# Mutating a minibinder against heme exporter protein CcmA

The target is heme exporter protein CcmA from Desulfovibrio.

Target sequence: MLQLVRVAKTYGVKVIFKDVSCAFAPGSVSLLVGGNGAGKSTLMRVMAGLSRPSAGEARLADNVRVGYLGHATFLYPGLTAMENLAFWRDACGLALSRKDIMAALERVGLEAHAQERAGVFSRGMAQRLNLARILMQEPSLLLLDEPGTGLDASSLALLRREVAEARSRDACVILISHDLAGDAPLADRLLALDGRRLAYDGPPAGYRPAGATAAPDKATDAATDSASGNAPANTADNDAAKAAAAMAHDASENPPDSAHEGRHDSGQASRHECGQEKACSAENSGTNGDASQGGPQCCA

Starting binder: MKSKEEIIKEFIQFLSMHYEFFKQWVSINLNRAIQKDSKESIEKFAKELAELIKRLAKLVEKRAKRTIKELEKA

The two are predicted to dock like this:
């Protein structure tokens, strides 16, 4: 489904990570963990095809439909929930009716709010709407960048249920988590970025977070307390936002422009015009028989 | 009820998101076409790009007409 072969990513002289090799199968849930600035979001953007690796290869199988939920929201605050999903249906060329859009809202518990403007939504409601936007595209690879941050318990439970359901539909889920204990029960696998490398790849039960064991410089890690210890990588917020935008070139979230880390690359609608194979005409829509192929592979 | 300033701000937000979506779509689908590196994959990308541009142009046109009507009322 997705394969990384000796992937590296750099911005100027700054190495974000190197020599990352891993492969992901359908019907799996993987956690991606690491300290702030370890390059988790950068790696996920490479997985999504939003950013090219600086070395190595990121290989995505032809028929994979990517759904990416990043930090920036792709919701129009002046439009209702219903109007937001209708817009993204049209932009992605999905063959979904108004009833199908309402069903997408019901799935995430927003049916009673369908006619309310997204701009008045709580963070939990906005994330539910973002999730509906992504899920209505029927992704086979679901990439979630800290999707639970700031959510109340009910929205977290919904998110975790949807991850489990994606797995049961044979989708591949990769989840950047800040709540390892809460998310580990969902996962088959955990990948840890540390030291600019993939330092762990295995069962969640075998993972030992930094600071939980005899790290020789433990005092340093603990003292820097996750809050700021990784200075170089940490201006990374700015840096990751700006570097992803300014140096990365990729069409996804460059640049914050005057925008700040609004991370508008998040949740861009993927296009799945293969929505039910309207096979009615294979000519230009042409599919070349592969409309389903990634079609539309707009993970964006 | 909206001021002209609010109406313009909403249209600029719409255009900004439209542009970000377009950039992401191009990045993903061009990178896939390059990875496959065949005449067929390049032709498929070009066709899909043309279809995307048509859909986005329709959405921009609809939004612009709505914005003009709102400005006339404000």
């Amino acid at each position: 489904m997705l394969q990384l072969v000796r992937v590296a990513k750099t911005y100027g002289v700054k190495v974000i990570f190197k020599d990352v090799s891993c492969a992901f199968a359908p019907g799996s849930v993987s956690l991606l963990v690491g300290g702030n600035g370890a390059g988790k979001s950068t790696l996920m953007r490479v997985m999504a095809g939003l950013s090219r690796p600086s070395a190595g290869e990121a290989r995505l199988a032809d028929n994979v439909r990517v759904g990416y939920l990043g930090h920036a929201t792709f919701l129009y605050p002046g439009l209702t929930a219903m109007e937001n999903l209708a817009f993204w249906r049209d932009a992605c060329g999905l063959a979904l009716s108004r009833k199908d859009i309402m069903a997408a809202l019901e799935r995430v518990g927003l049916e009673a709010h369908a006619q309310e403007r997204a701009g008045v939504f709580s963070r939990g409601m906005a994330q539910r709407l973002n999730l509906a936007r992504i899920l209505m595209q029927e992704p086979s690879l679901l990439l979630l960048d800290e999707p639970g941050t700031g959510l109340d318990a009910s929205s977290l439970a919904l998110l975790r249920r949807e991850v489990a359901e994606a797995r049961s539909r044979d989708a591949c889920v990769i989840l950047i988590s800040h709540d390892l204990a809460g998310d580990a029960p969902l996962a088959d696998r955990l990948l840890a970025l540390d030291g600019r490398r993939l330092a762990y790849d295995g069962p969640p039960a075998g993972y030992r977070p930094a600071g939980a064991t005899a790290a020789p410089d433990k005092a340093t890690d603990a003292a820097t307390d996750s809050a700021s210890g990784n200075a170089p990588a940490n201006t990374a917020d700015n840096d990751a936002a700006k570097a992803a935008a300014a140096m990365a070139h990729d069409a996804s979230e460059n640049p914050p422009d005057s925008a700040h880390e609004g991370r508008h690359d998040s949740g861009q609608a993927s296009r799945h015009e293969c929505g039910q194979e309207k096979a009615c005409s294979a000519e230009n829509s042409g599919t070349n028989g592969d409309a389903s192929q990634g079609g539309p592979q707009c993970c964006a | 009820m909206k001021s002209k300033e609010e109406i313009i701000k909403e249209f600029i937000q719409f255009l900004s998101m439209h542009y970000e979506f377009f950039k992401q779509w191009v990045s993903i689908n061009l990178n896939r076409a390059i990875q496959k590196d065949s005449k067929e994959s390049i032709e498929k990308f070009a066709k899909e790009l043309a279809e995307l541009i048509k859909r986005l142009a329709k959405l921009v046109e609809k939004r612009a007409k709505r914005t003009i009507k709102e400005l006339e009322k404000a």

All structures and outcomes here are computational predictions, with no experimental check.

## 1. I28M + R66K

I28M + R66K is predicted to bind better than the start and becomes the baseline. On the binder's first helix, Ile28 lies against target Gly49, Leu50 and Cys299; Met28 trades Gly49 for Val66, plausibly because its flexible, unbranched chain reaches further. On the second helix, Arg66 only grazes target Leu79, while Lys66 grazes Glu83 too. Methionine looks the likelier contributor, but the mutations are not separated.

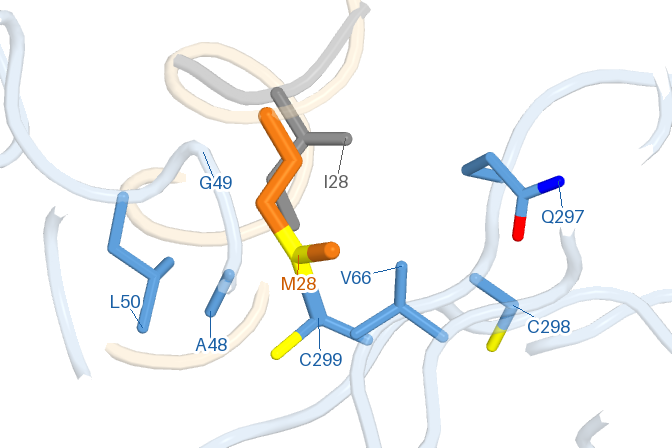
I28M near target Gly49, Leu50, Val66 and Cys299, with the old side chain gray, the new one orange and target residues blue. The close-ups each come from a single predicted structure, whose polar contacts are dashed; the description keeps to bonds found in a majority of the models.

## 2. F21W

With F21W, computed binding goes up, and the mutation is kept. Phe21, on the binder's first helix, meets target Trp88, Ala91 and Cys92, whereas Trp21 meets Phe74 and Trp88. The broader indole probably suits these aromatic neighbours. The gain comes even though the binder moves, parting its Arg32 from target Gln297 and its Glu48 from target Pro296.

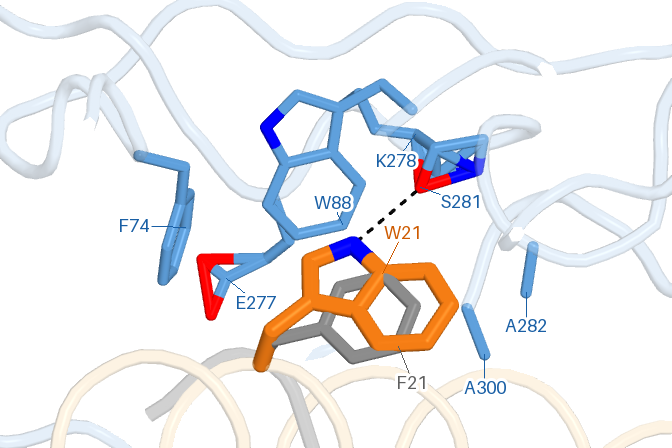
F21W with target Phe74, Trp88 and Ala300.

## 3. E48M + L59E

The candidate E48M + L59E is predicted to bind worse, so the baseline stands. Both mutations are on the second helix. Binder Leu59 covers target Phe87, Asp90 and Ala91; glutamate keeps Phe87 but brings a negative charge near Asp90. Repulsion and poorer packing could explain the drop, although binder position 48 also changes partners, from target Ala291 to Gly295.

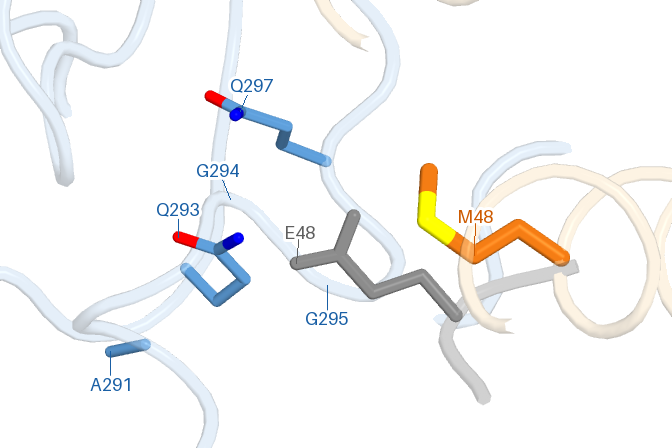
E48M beside target Ala291, Gly295 and Gln297.

## 4. R55F + L56M

Computed binding goes down sharply with R55F + L56M, and neither is kept. On the second helix, binder Arg55 hydrogen-bonds to the backbone of target Ala91 and rests against Gly93. Phenylalanine touches Ala91 but has no side-chain donor for that bond. Binder Leu56 skims target Ala91, while Met56 finds no lasting partner. The binder also docks differently, so the cause may extend beyond these contacts.

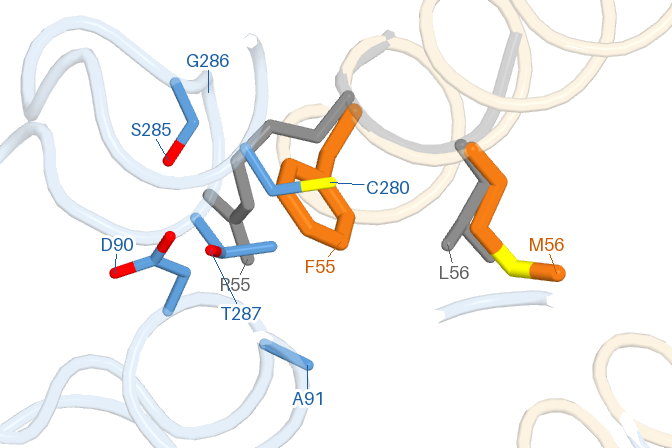
R55F + L56M near target Asp90 and Ala91, with the old binder overlaid on the new pose.

## 5. R55Q

R55Q is predicted to bind far worse than the baseline and is dropped. Binder Gln55 touches target Ala91 and hydrogen-bonds to the Asp90 backbone, losing arginine's Ala91 bond and Gly93 contact. As the binder resettles, its Met17, Met28 and Arg32 lose target Leu75, Ala48 and Leu60, respectively. This single mutation suggests that a hydrogen-bond donor is not enough: arginine's reach or charge probably matters.

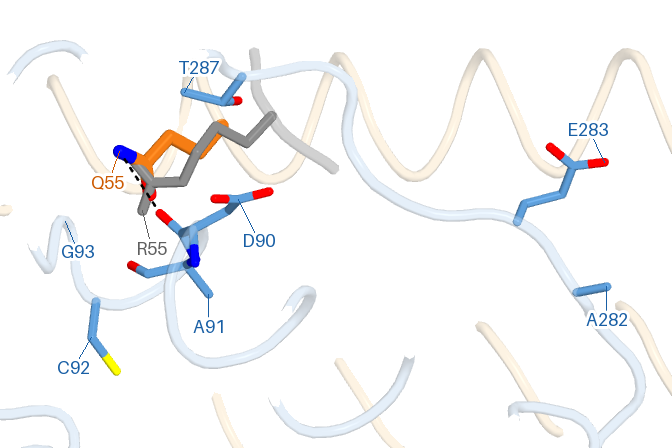
R55Q alongside target Asp90, Ala91, Cys92 and Gly93.

## 6. Q24K + I34L

Q24K + I34L leaves computed binding about the same, and the baseline stays. On the first helix, binder Lys24 keeps glutamine's contact with target Leu50 and adds Phe74, while position 34 only brushes target Arg52 with either side chain. Binder Gln35 gains a hydrogen bond to the target's Leu60 backbone, and binder Glu48 regains target Pro296. These extra contacts bring no clear benefit.

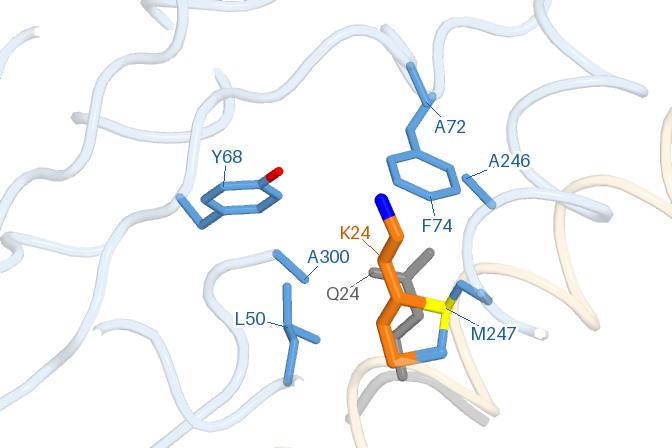
Q24K among target Leu50, Tyr68 and Phe74.

## 7. M17N + L59A

For M17N + L59A, computed binding goes down steeply, and both are discarded. Met17, on the binder's first helix, spans target Phe74, Leu75 and Tyr76; the shorter, polar asparagine reaches only Tyr76. Binder Ala59 retains target Phe87 but loses Asp90 and Ala91. Each mutation removes nonpolar surface from the interface, so either or both could be responsible.

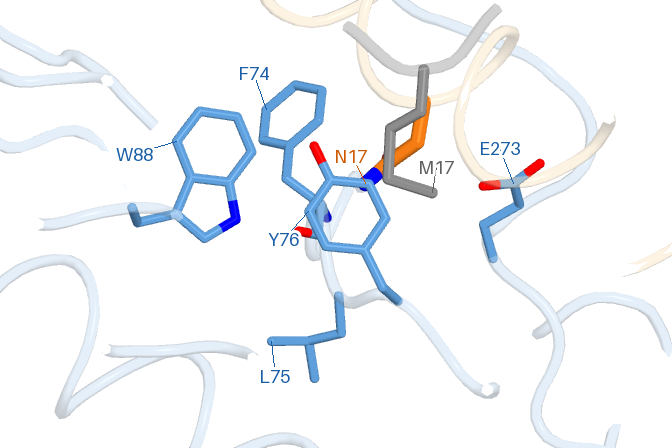
M17N next to target Phe74, Leu75, Tyr76 and Trp88.

## 8. R32H

R32H is predicted to bind about as well as the baseline and is not adopted. On the first helix, binder Arg32 leans on target Leu60 and hydrogen-bonds to the backbones of Ala61 and Val64. The shorter histidine keeps only Leu60. Meanwhile, binder Arg55 gains packing against target Ala91 and a bond to the Asp90 backbone, which may compensate.

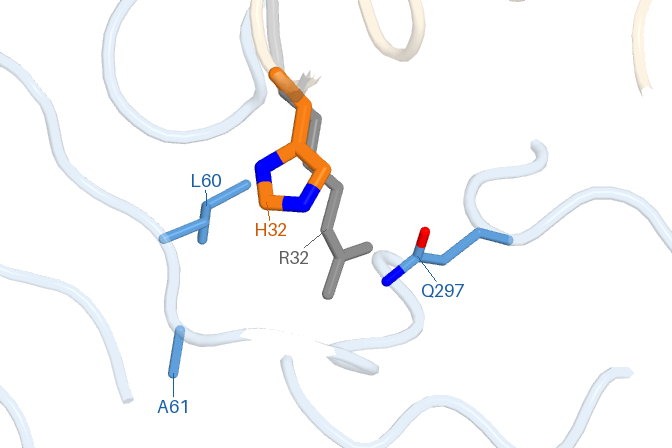
R32H near target Leu60, Ala61 and Gln297, with the old binder superimposed on the new pose.

## 9. K2R + R32Q

Computed binding holds roughly steady with K2R + R32Q, leaving the baseline in place. Position 2, in the binder's N-terminal loop, has no persistent target partner before or after. Binder Gln32 keeps target Leu60 and exchanges arginine's backbone bonds for packing and a hydrogen bond with target Gln297. Together with R32H, this suggests that those backbone bonds are replaceable.

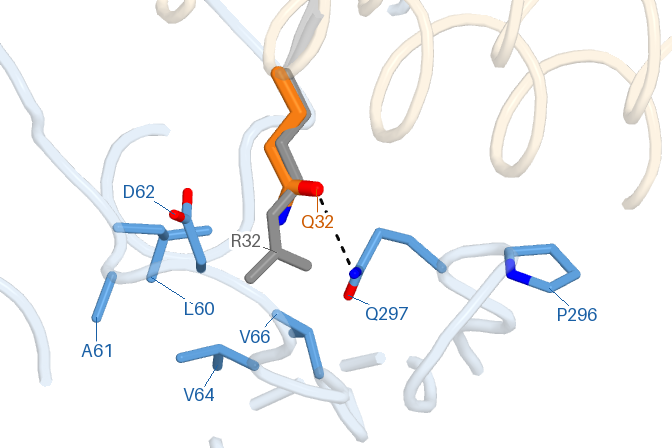
R32Q with target Leu60, Ala61, Val64 and Gln297.

## 10. M17I + K66F

The candidate M17I + K66F is predicted to bind better and becomes the baseline. Binder Ile17 keeps target Phe74 and Tyr76 but gives up Leu75. Binder Lys66, which forms a salt bridge with target Glu83 in the outgoing baseline, becomes a phenylalanine with no stable partner.

These losses do not explain the gain. Isoleucine may fit the aromatic patch more snugly, or the accompanying movement, which brings binder Trp21 against target Cys298, may help. Neither mutation can be credited alone.

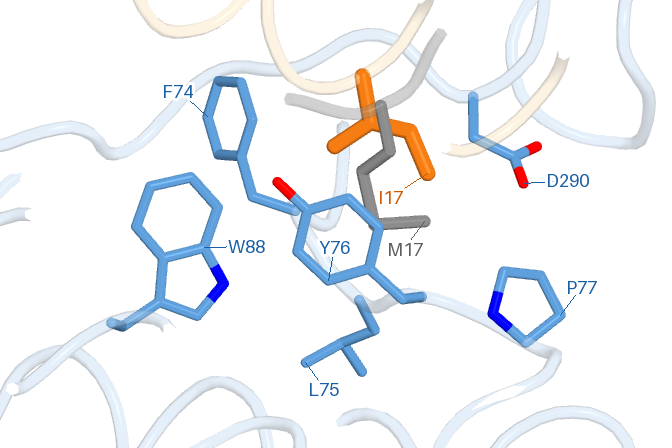
M17I beside target Phe74, Leu75, Tyr76 and Pro77.

## 11. E10W + W21V

With E10W + W21V, the design is predicted to bind much worse, so both are rejected. Binder Trp21 contacts target Phe74, Trp88, Cys92 and Cys298, of which the small valine retains only Trp88. Earlier on the same helix, binder position 10 swaps a salt bridge with target Arg117 for contact with Gly78. Losing the large ring is a plausible cause, consistent with F21W, but E10W may contribute.

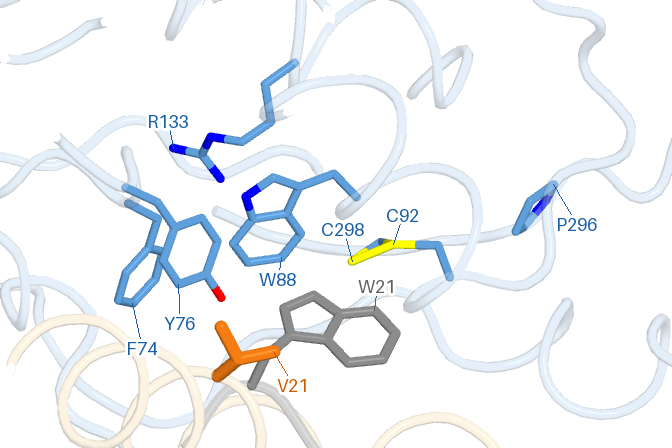
W21V among target Phe74, Trp88, Cys92 and Cys298.

## 12. H18T

Computed binding goes up with H18T, which joins the baseline. On the first helix, binder His18 sits against target Phe87; Thr18 instead hydrogen-bonds to target Tyr76. A small hydroxyl-bearing residue plausibly suits the tyrosine's polar edge. The binder also moves, losing both the attraction of its Glu10 to target Arg117 and the potential repulsion between its Lys2 and that arginine, so the new bond may not be the whole explanation.

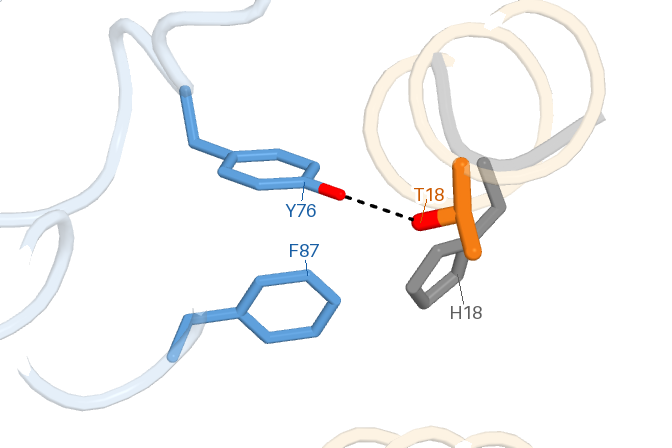
H18T with target Tyr76 and Phe87, the old binder laid over the new pose.

## 13. K2E + K9E

K2E + K9E makes little difference to computed binding and is not carried forward. Binder position 2 goes from a glancing contact with target Gln268 to one with Arg117. Position 9, on the binder's first helix, engages the target with neither side chain. Both charge reversals are probably tolerated because they lie outside the main interface.

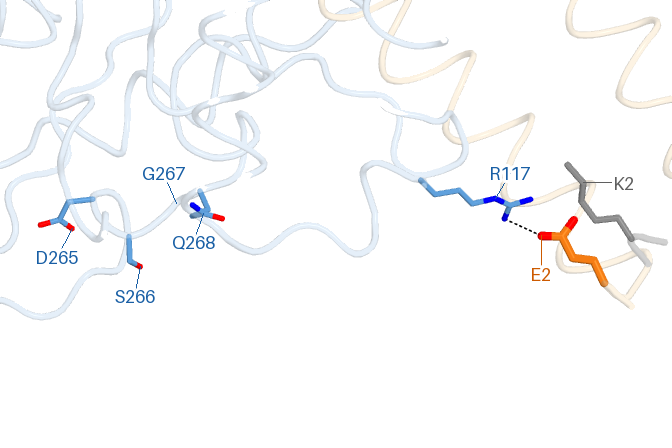
K2E near target Arg117 and Gln268.

## 14. R55F + R63F

R55F + R63F is predicted to bind far worse, and the baseline is retained. Binder Phe55 lies against target Asp90 and Ala91, without arginine's backbone bond or Gly93 contact. Further along the second helix, position 63 loses a faint contact with target Leu79.

The binder picks up contacts elsewhere, including its Trp21 with target Ala91, but its Phe14 leaves target Phe87 and its Leu59 leaves target Asp90 and Ala91. Given R55Q, losing Arg55 is the likelier cause, though R63F is untested alone.

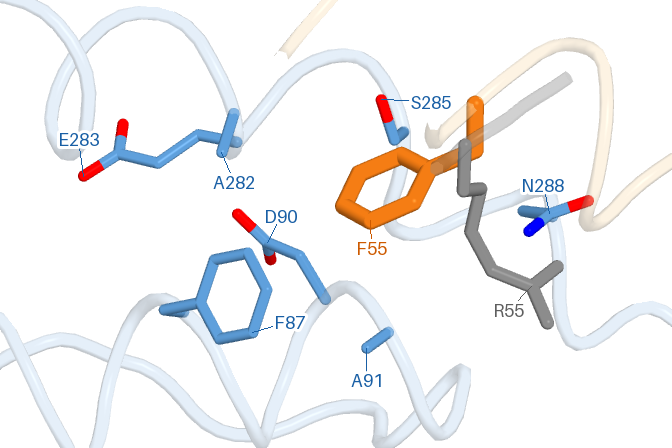
R55F beside target Phe87, Asp90 and Ala91.

## 15. K23M + K65Q

With K23M + K65Q, computed binding is essentially unchanged, and neither mutation is kept. Binder positions 23 and 65, on the first and second helices, make no sustained contact with the target before or after, which probably explains why removing their charges matters little.

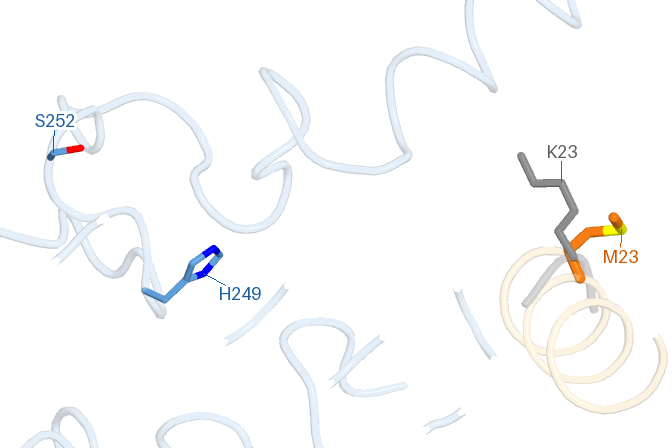
K23M with target His249 and Ser252.

## The resulting design

The best design is candidate 12, carrying M17I + T18's mutation H18T + F21W + I28M + R66K followed by K66F. It is predicted to bind far better than the start, with a confidently modelled interface.

Final binder: MKSKEEIIKEFIQFLSITYEWFKQWVSMNLNRAIQKDSKESIEKFAKELAELIKRLAKLVEKRAKFTIKELEKA

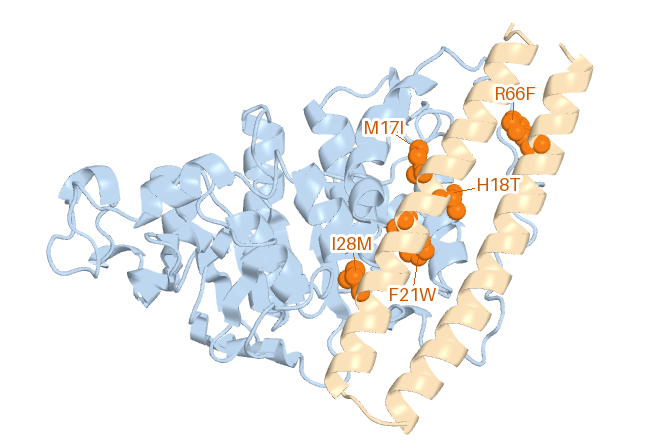
The whole final complex, with the target pale blue, the binder pale orange and side chains that differ from the start as orange spheres.

## What this target wants from a binder

The predictions favor a first helix that presents nonpolar side chains to target Phe74, Tyr76, Phe87 and Trp88. On the binder, that means a large aromatic at 21, a hydrophobic residue such as isoleucine at 17, and Thr18 as a small hydrogen-bonding partner for target Tyr76. Binder Phe14 shares this patch but is untested. Binder Met28 extends the interface to target Leu50 and Val66. Of the retained mutations, only F21W and H18T are supported in isolation.

On the binder's second helix, the predictions favor Arg55, bonded to the target's Ala91 backbone, and, on evidence from paired mutations, leucine at 59. Binder position 32 accepts histidine or glutamine, while the tested charge changes at 2, 9, 23 and 65 offer no clear gain. To preserve computed binding, avoid replacing binder Arg55, shrinking Trp21 or Leu59, putting a short polar residue at 17, or placing an acid beside target Asp90.